# Substitutions in a nanobody modelled against a Flavobacterium inclusion body protein

The starting design was a 125-residue nanobody (VHH), modelled with its CDR2, CDR3 and neighbouring framework against an inclusion body protein from Flavobacterium. The target sequence may represent just one domain of that protein.

Target: METPLSVTQQVIYEILIVIDTNSIKNKWLMNDINEPIKIDKENWFTIYRKNNEDNSVHEISIDSKRNDKIIISGISIDGGSSDSIILNKIQNYKSIKKNIVSFKPICESKNKIFNNEEEGNELSVSNEKQNFIWFESVISDFGKSKIKISFSLYYLNSDGNQQDLYGQFWFPLEIKFYKADK

Starting nanobody: QVQLVETGGGLVQTGGSLRLSCKASGRTFSDLVMGWFRQAPGKERDFVAKIYIKKGFTTYADSVKGRFTISRDNASNMVYLLMNNLKPEDTAVYYCAAIDISGGRPVPWEDVDYWGQGTQVTVSS

A model of the two together, with the target as the first chain:
């Protein structure tokens, strides 16, 4: 028996923050963990599935219903091969309309496939557990939400044997939530 | 106080190589971040490369990554910039630069404490 139309499935909107970590390291010296540096629009962009024609990498527009979900995750532009970023906090940043979103950090341990072979005609892969961190919120209202996204940047040391803290940084992001007509 | 003396500029053909040298004298060498900026005619100074002397960690502008290599010699207090596969757009005055980071400065690299006098690099067709 089909579910009544009044019981709708939650739509999930996924946003990937990409940080140009080399551009940050070129401009800024390593910093103390207690004083995050505001970065410029040239240092980051977003990727998300749009349902309209307006394409901006620094502003996000979402046509949604109340109780839909938004997920924000982040990655370094090199795909984590030498640099890593860790989103630390997402908080309200001078929004006129409060409580449209309230982001909470999620950390889950999941198996991931890794390629363990460098040569030969046969690739070897393994499953290894890895922690994944993202932020999620329910969309409780419509309007402009201004958020502050804070993150840590890690770099591969000159010996290549570990990643060390480079510094902490932040940037503002505006998300416009429009009411979807369905 | 730190003094910086550059050498090694000159004229080179496209595809050629050149090595710049910068000797730092004065304060403790290991407390420095050292590197290079360049200024083409009519343009602002642009970042090229830098090295954290103590850590050996290096960064490069995207336009030179893979072609230029910055290195240090702690025994001689020298920083080198090896420039390979040079292009006409690399033509500029190259300035050695240093920041003393012993005081824990959370600043942009552009806030340079010490400048060299500059050396001309010209890349011909």
């Amino acid at each position: 028996m089909e579910t009544p139309l009044s019981v709708t499935q939650q739509v999930i909107y996924e946003i990937l923050i990409v940080i140009d970590t080399n551009s940050i390291k070129n401009k800024w010296l390593m910093n103390d963990i207690n004083e995050p540096i505001k970065i410029d629009k040239e240092n980051w962009f977003t990727i998300y599935r749009k349902n309209n024609e307006d394409n901006s990498v620094h502003e996000i527009s979402i046509d949604s219903k109340r109780n839909d979900k938004i997920i924000i995750s982040g990655i370094s532009i090199d795909g984590g091969s030498s640099d890593s970023i860790i989103l630390n906090k997402i908080q309200n940043y001078k929004s006129i309309k409060k409580n449209i979103v309230s982001f909470k950090p999620i950390c889950e341990s999941k198996n991931k496939i890794f390629n363990n072979e460098e040569e030969g005609n046969e690739l070897s892969v393994s499953n290894e557990k890895q922690n994944f961190i993202w932020f999620e919120s329910v969309i409780s209202d419509f309007g402009k939400s201004k958020i502050k996204i804070s993150f840590s940047l890690y770099y591969l040391n000159s010996d290549g044997n570990q990643q060390d803290l480079y510094g902490q940084f932040w940037f503002p992001l505006e998300i416009k939530f429009y009411k979807a007509d369905k | 106080q730190v003094q910086l003396v550059e050498t090694g500029g000159g004229l080179v053909q496209t595809g050629g190589s050149l090595r710049l040298s910068c000797k730092a004298s004065g304060r403790t060498f290991s407390d420095l971040v050292m590197g290079w900026f360049r200024q083409a005619p009519g343009k602002e100074r642009d970042f090229v490369a830098k090295i954290y002397i103590k850590k050996g960690f290096t960064t490069y502008a995207d336009s030179v990554k893979g072609r230029f290599t910055i290195s240090r010699d702690n025994a001689s207090n020298m920083v080198y910039l090896l420039m390979n596969n040079l292009k006409p757009e690399d033509t500029a005055v190259y300035y050695c630069a240093a920041i003393d980071i012993s005081g824990g400065r959370p600043v942009p690299w552009e806030d340079v404490d010490y400048w060299g006098q500059g050396t001309q690099v010209t890349v011909s067709s």

Residues are numbered sequentially along each chain, without an antibody numbering scheme. Every structure and every verdict here came from computation, and no affinity was measured.

The nanobody sat over a target helix containing Asn22 to Lys27 and the following loop of Trp28, Leu29 and Met30. Its Val33, Lys50, Tyr52, Ile99 and Val107 gathered around target Leu29, while the backbones of Val107 and Trp109 hydrogen-bonded to those of target Leu29 and Lys27, respectively. In CDR2, Phe57 lay against target Lys25, Met30, Tyr155 and Tyr166. The binder's Thr59, Tyr60 and Asp62 added hydrogen bonds along the helix.

Each mutant was built from, and compared with, the best design so far, called the reference.

## Glutamine in place of Lys55, aspartate in place of Glu110

This pair of substitutions came out behind the starting design in the prediction. Gln55 kept the backbone hydrogen bond to target Ser158 but lost the lysine's contact with target Met30. Glu110 had only grazed target Lys27, and the shorter aspartate made no lasting contact. Either loss could have mattered.

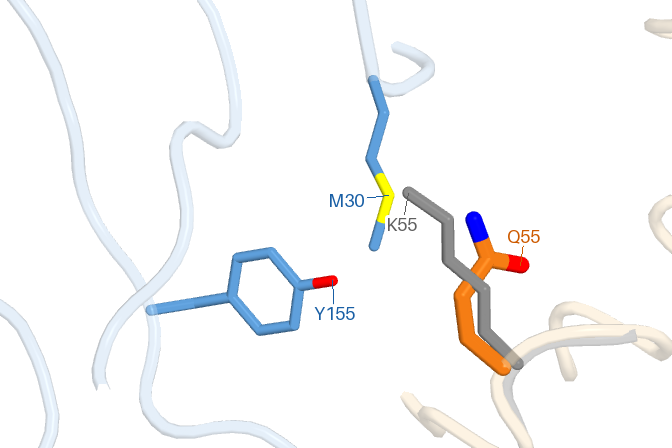
Glutamine in place of Lys55 near target Met30 and Tyr155, with the old side chain in gray, the new one in orange and target residues in blue. In every panel, a dashed line is a polar contact in that particular model; a bond that most other predictions lack is treated as absent in the text.

## Leucine in place of Ile99, serine in place of Val107

Leucine at 99 with serine at 107 gave a poorer predicted binder. Leu99 still touched target Leu29. Ser107 preserved the backbone hydrogen bond to that residue but lacked valine's nonpolar contact with it, and the binder's Lys50 lost touch with it too. Thinner hydrophobic cover around Leu29 was a plausible cause.

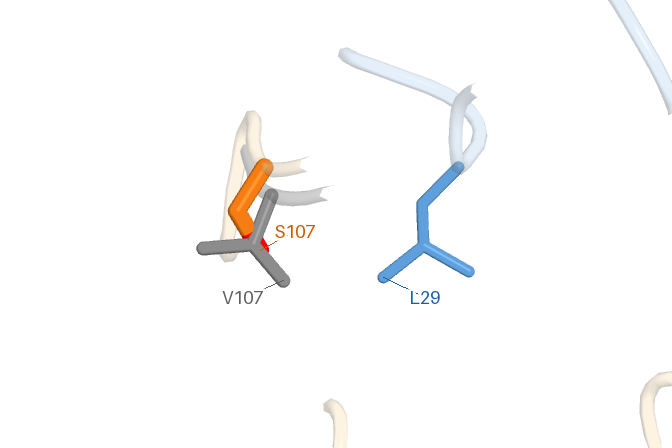
Serine in place of Val107, shown with target Leu29.

## Tyrosine in place of Phe57

Tyrosine at 57 was computed to be favorable, and this mutant became the reference. The ring retained its contacts with target Lys25, Met30, Tyr155 and Tyr166. Tyr57 also hydrogen-bonded to Lys25 and, through its backbone, to target Ser158, although the binder's Thr59 no longer leaned on Lys25. The added hydroxyl probably helped by supplying a polar interaction without sacrificing aromatic packing.

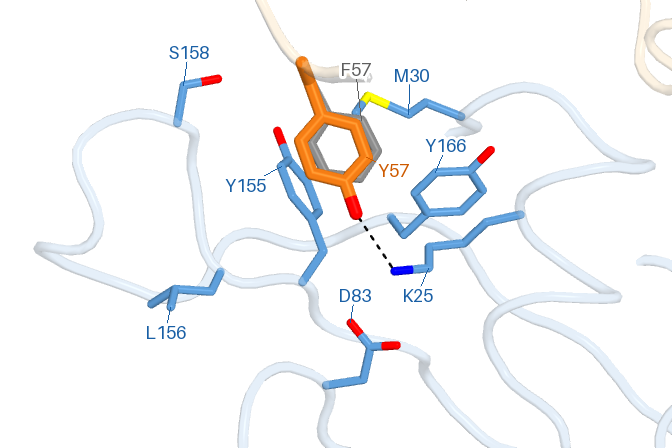
Tyrosine in place of Phe57 among target Lys25, Met30, Tyr155, Ser158 and Tyr166.

## Isoleucine in place of Trp109

With isoleucine at this CDR3 position, the mutant came out behind in the prediction. Tryptophan had rested against target Leu29 while hydrogen-bonding to Lys27, backbone to backbone. Isoleucine kept that bond and touched the whole target stretch from Asn26 to Leu29, and the binder's Lys50 gained a hydrogen bond to target Tyr166. These contacts did not explain the setback.

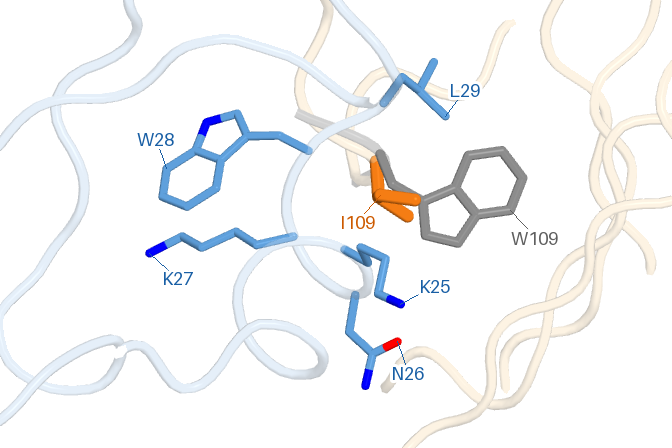
Isoleucine in place of Trp109 beside target Lys25 through Leu29.

## Threonine in place of Val107, leucine in place of Pro108

Together, these neighbouring substitutions made a better predicted binder. Thr107 held the backbone hydrogen bond to target Leu29 and added contact with target Ile37. Proline had touched target Trp28, whereas Leu108 reached both Trp28 and Lys27. Broader packing may have accounted for the gain, though neither substitution could be credited alone. The new reference carried Tyr57, Thr107 and Leu108.

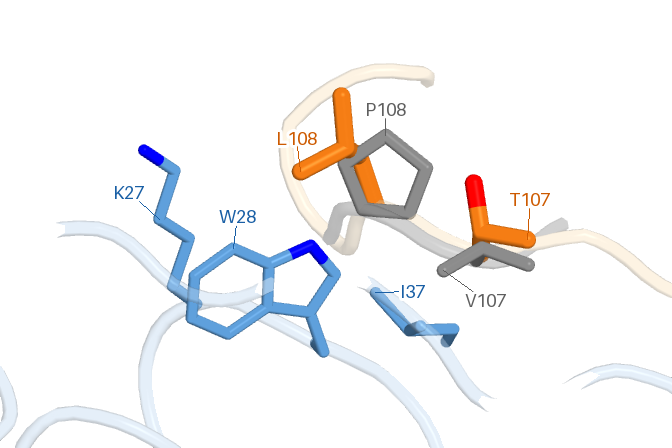
Threonine in place of Val107 and leucine in place of Pro108, with target Lys27, Trp28 and Ile37.

## Isoleucine in place of Trp109, alongside Thr107 and Leu108

In this background, isoleucine at 109 was computed to be unfavorable. It kept the backbone bond but lay against target Lys27 instead of Leu29. The binder's Lys50 and Thr59 lost their hydrogen bonds to target Asn26, and its Asp62 came near the like-charged target Asp20. Lys50 did gain a bond to target Tyr166, but that evidently did not compensate.

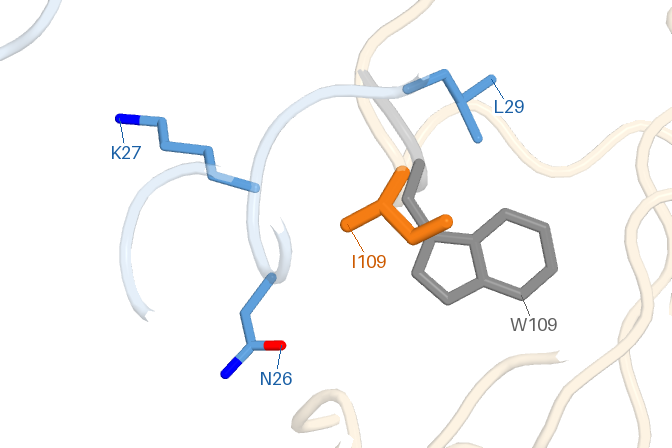
Isoleucine in place of Trp109, shown with target Asn26, Lys27 and Leu29.

## Valine in place of Ile99, isoleucine in place of Trp109

This double mutant was a poorer predicted binder than the reference. Both new side chains still reached target Leu29, and Ile109 also touched Lys27, but the binder's Lys50 lost its bond to the backbone of target Asn26. Ile109 had now fallen short with and without Leu29 contact, suggesting that tryptophan's size or shape mattered more than that contact alone.

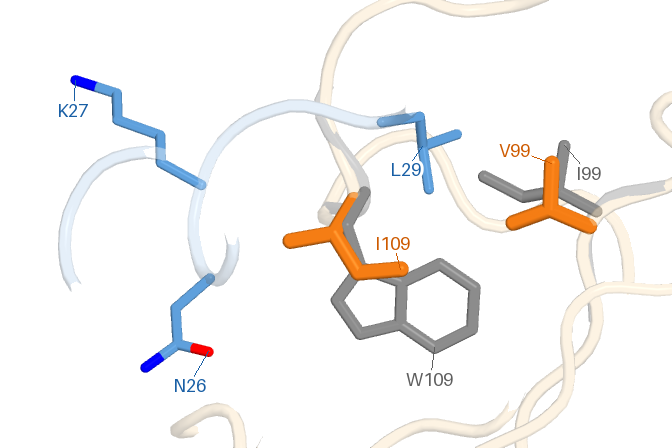
Isoleucine in place of Trp109 and valine in place of Ile99, with target Asn26, Lys27 and Leu29.

## Arginine in place of Lys55, tryptophan in place of Tyr57

The prediction put this mutant far behind, and no reliable binding arrangement emerged. In the reference, Lys55 and Tyr57 both lay against target Met30, with Tyr57 also hydrogen-bonding to target Lys25. Two bulkier side chains may have crowded this patch, but there was no trustworthy structure to confirm it.

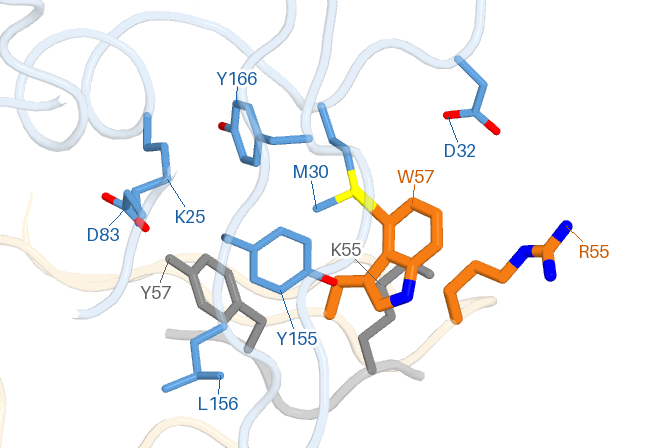
Tryptophan in place of Tyr57 and arginine in place of Lys55, near target Lys25, Met30, Tyr155 and Tyr166.

## Valine in place of Lys55, glutamate in place of Trp109

These substitutions were computed to be strongly unfavorable, leaving the nanobody's placement uncertain. They removed a long side chain from beside target Met30 and replaced the aromatic ring next to target Leu29 with a charge. Both could have disturbed nonpolar packing, and their effects could not be separated.

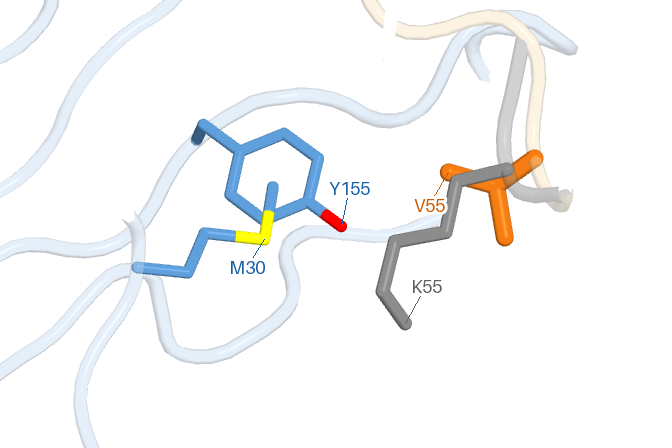
Valine in place of Lys55 near target Met30 and Tyr155, with the mutant laid onto the reference's pose.

## Alanine in place of Tyr57, leucine in place of Thr107

A much poorer predicted binder resulted from this pair. Ala57 touched only target Tyr155, giving up Lys25, Met30 and Tyr166, while Leu107 reproduced threonine's contacts. The binder's Tyr52 also lost its contact with target Leu29 and a hydrogen bond it had been making to target Tyr166. The contacts pointed toward the missing ring, although leucine may have contributed.

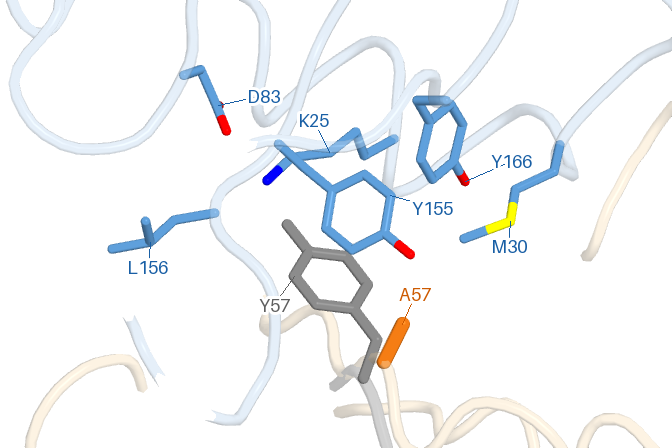
Alanine in place of Tyr57, with target Lys25, Met30, Tyr155 and Tyr166.

## Glutamate in place of Gly56, alanine in place of Tyr57

This CDR2 mutant came out behind in the prediction. Glu56, like glycine, only brushed target Ser158, and Ala57 again reached just target Tyr155. The binder's Lys50 and Thr59 lost hydrogen bonds to target Asn26, and Lys55 lost its bond to Ser158. Both Ala57 mutants thus lost neighbouring interactions, hinting that the ring helped position CDR2.

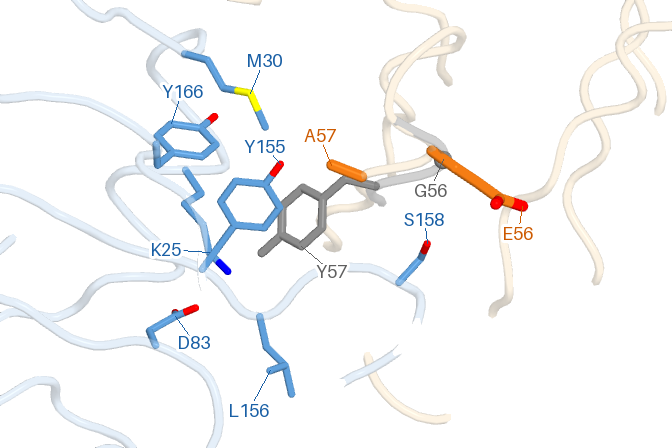
Alanine in place of Tyr57 and glutamate in place of Gly56, near target Lys25, Met30, Tyr155, Ser158 and Tyr166.

## Phenylalanine in place of Tyr57, alanine in place of Thr107

This combination was computed to be highly unfavorable and could not be placed on the target with confidence. It removed the hydroxyl at 57, where tyrosine had bonded to target Lys25, and shortened the side chain that had touched target Ile37. Phe57 had been accommodated in the starting design, so Ala107 or the combination probably played a part.

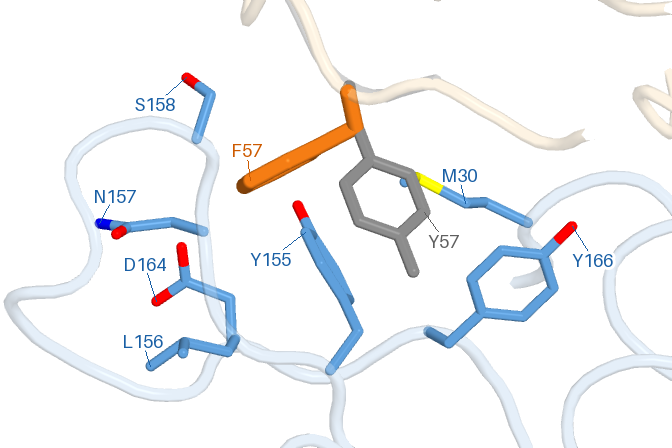
Phenylalanine in place of Tyr57 near target Met30, Tyr155 and Tyr166, with the mutant laid onto the reference's pose.

## Valine in place of Pro106, serine in place of Thr107

With these CDR3 substitutions, the mutant fell far behind in the prediction. Pro106 had rested on target Leu29. Val106 instead took over the former role of Thr107, bonding to the Leu29 backbone and touching target Ile37, while Ser107 was left skimming the surface. The binder's Leu108 lost target Trp28 and gained a backbone bond to Lys27. The loop appeared to have slipped by one residue, perhaps because proline had been holding its shape.

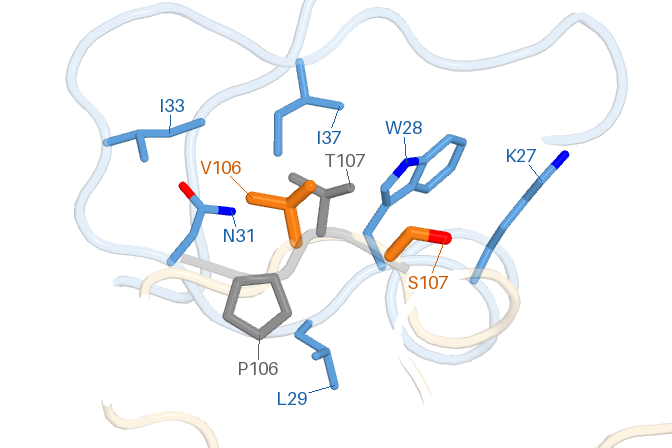
Valine in place of Pro106 and serine in place of Thr107, with target Lys27, Trp28, Leu29 and Ile37.

## Serine in place of Lys50, asparagine in place of Leu108

The mutant carrying both was a far poorer predicted binder. Lys50 had hydrogen-bonded to the backbone of target Lys25 and Asn26 and lain against Leu29. Serine, presumably too short, made no stable contact. Asn108 kept target Trp28 but lost Lys27, and hydrogen bonds from the binder's Tyr52, Lys55 and Thr59 also disappeared. Losing the lysine was a likely contributor, though it was not tested alone.

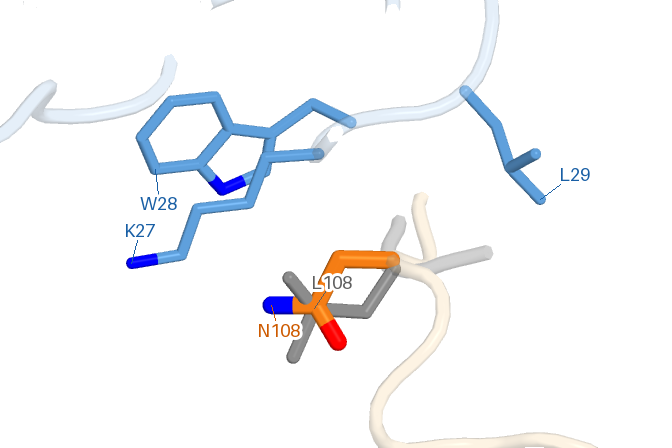
Asparagine in place of Leu108 beside target Lys27, Trp28 and Leu29.

## Glycine in place of Arg105

On its own, glycine at 105 was computed to be strongly unfavorable. Arginine had made only marginal contact with target Asp32, and glycine had no persistent partner. Elsewhere, the binder's Tyr52 lost target Leu29 and Lys55 lost its bond to target Ser158. The local contacts did little to explain so large an effect, which might have reflected a looser CDR3 or lost charge attraction.

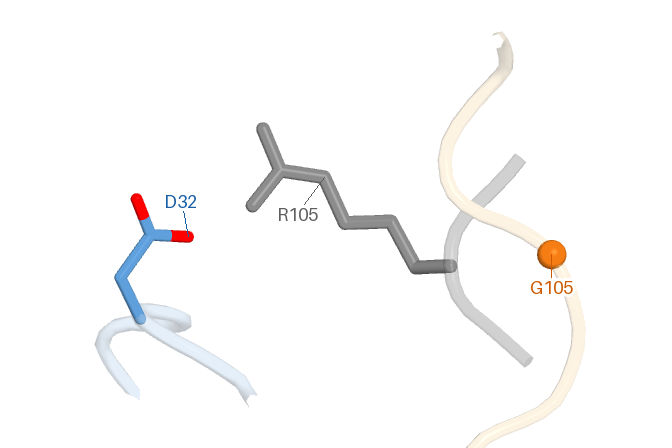
Glycine in place of Arg105, shown with target Asp32.

## Alanine in place of Tyr52

Alanine at 52 came out far behind in the prediction, with no dependable model of the complex. Tyr52 had nestled against target Leu29 and Met30 and hydrogen-bonded to the Met30 backbone and to Tyr166. A methyl group could offer little of this, so the tyrosine appeared to be an anchor.

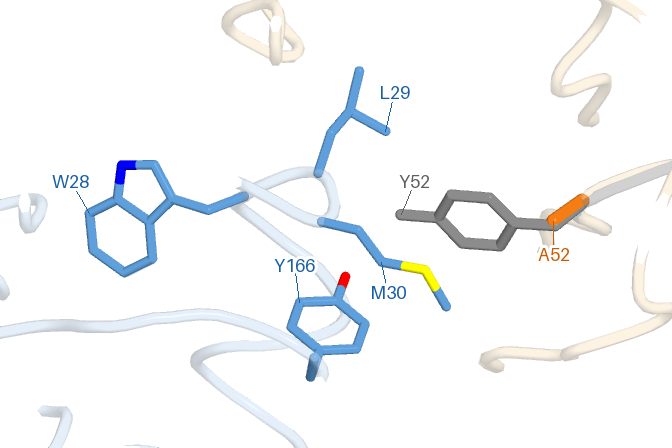
Alanine in place of Tyr52 near target Trp28, Leu29, Met30 and Tyr166, with the mutant laid onto the reference's pose.

## Alanine in place of Tyr52, serine in place of Pro106

This pair gave a much poorer predicted binder, again without a credible docking position. Both original residues had touched target Leu29. Since Ala52 alone had produced a similar result, all that could be said of Ser106 was that it did not rescue it.

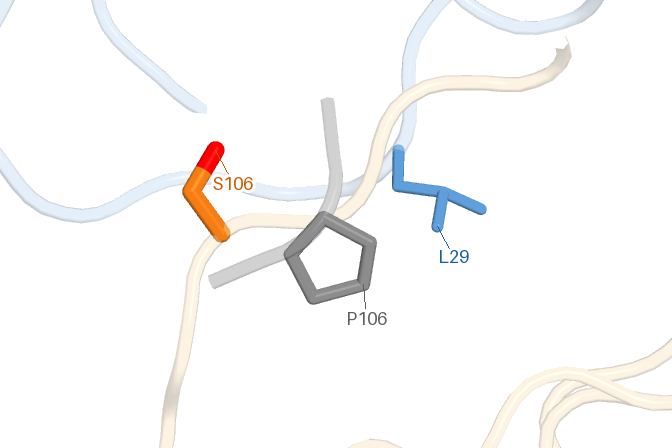
Serine in place of Pro106 near target Leu29, with the mutant laid onto the reference's pose.

## Glutamate in place of Tyr57

Glutamate at 57 was computed to be very unfavorable. It still touched target Met30, Tyr155 and Tyr166, but lost Lys25 despite their opposite charges. The binder's Lys50 exchanged its bond to target Asn26 for one to Tyr166, while Tyr52 and Lys55 lost their bonds to target Tyr166 and Ser158, respectively. A carboxylate probably suited this largely nonpolar patch much less well than a ring.

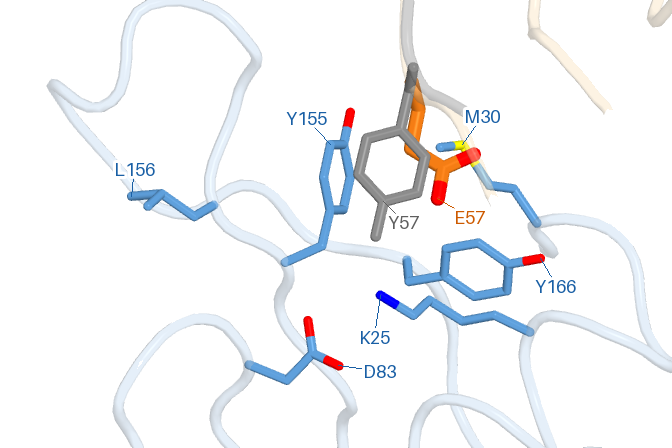
Glutamate in place of Tyr57 among target Lys25, Met30, Tyr155 and Tyr166.

## The best design and what this target wants

The best design carried tyrosine in place of Phe57, threonine in place of Val107 and leucine in place of Pro108. It was a far better predicted binder than the starting design, and its interface was modelled with confidence.

Final nanobody: QVQLVETGGGLVQTGGSLRLSCKASGRTFSDLVMGWFRQAPGKERDFVAKIYIKKGYTTYADSVKGRFTISRDNASNMVYLLMNNLKPEDTAVYYCAAIDISGGRPTLWEDVDYWGQGTQVTVSS

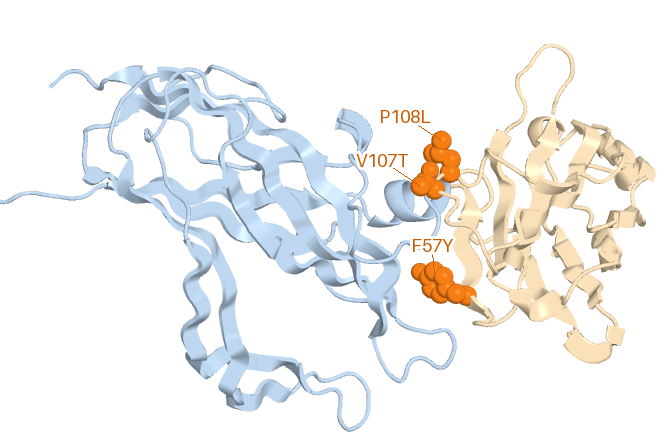
The whole final complex, with the target in pale blue, the nanobody in pale orange and the side chains that differ from the start as orange spheres.

In CDR2, the predictions favored tyrosine at both 52 and 57, combining aromatic packing around target Met30 with hydrogen bonds. Single substitutions supported both choices. Long lysine side chains at 50 and 55, reaching the target helix and Met30 respectively, also appeared useful, though they were only changed in pairs with other positions.

In CDR3, the predictions favored backbone pairing with target Leu29 and Lys27, Thr107 together with Leu108 against target Ile37, Trp28 and Lys27, and a large aromatic tryptophan at 109. They also supported keeping Arg105 despite its slight contact and, less directly, Ile99 and Pro106 beside target Leu29.

The predictions disfavored removing either CDR2 ring, putting a negative charge at 57, or using isoleucine at 109 or glycine at 105. Serine or alanine at 107 appeared only in double mutants that fell behind. Overall, the modelled target preferred close nonpolar cover over Leu29 and Met30, with hydrogen bonds to its helix and loop backbone kept intact.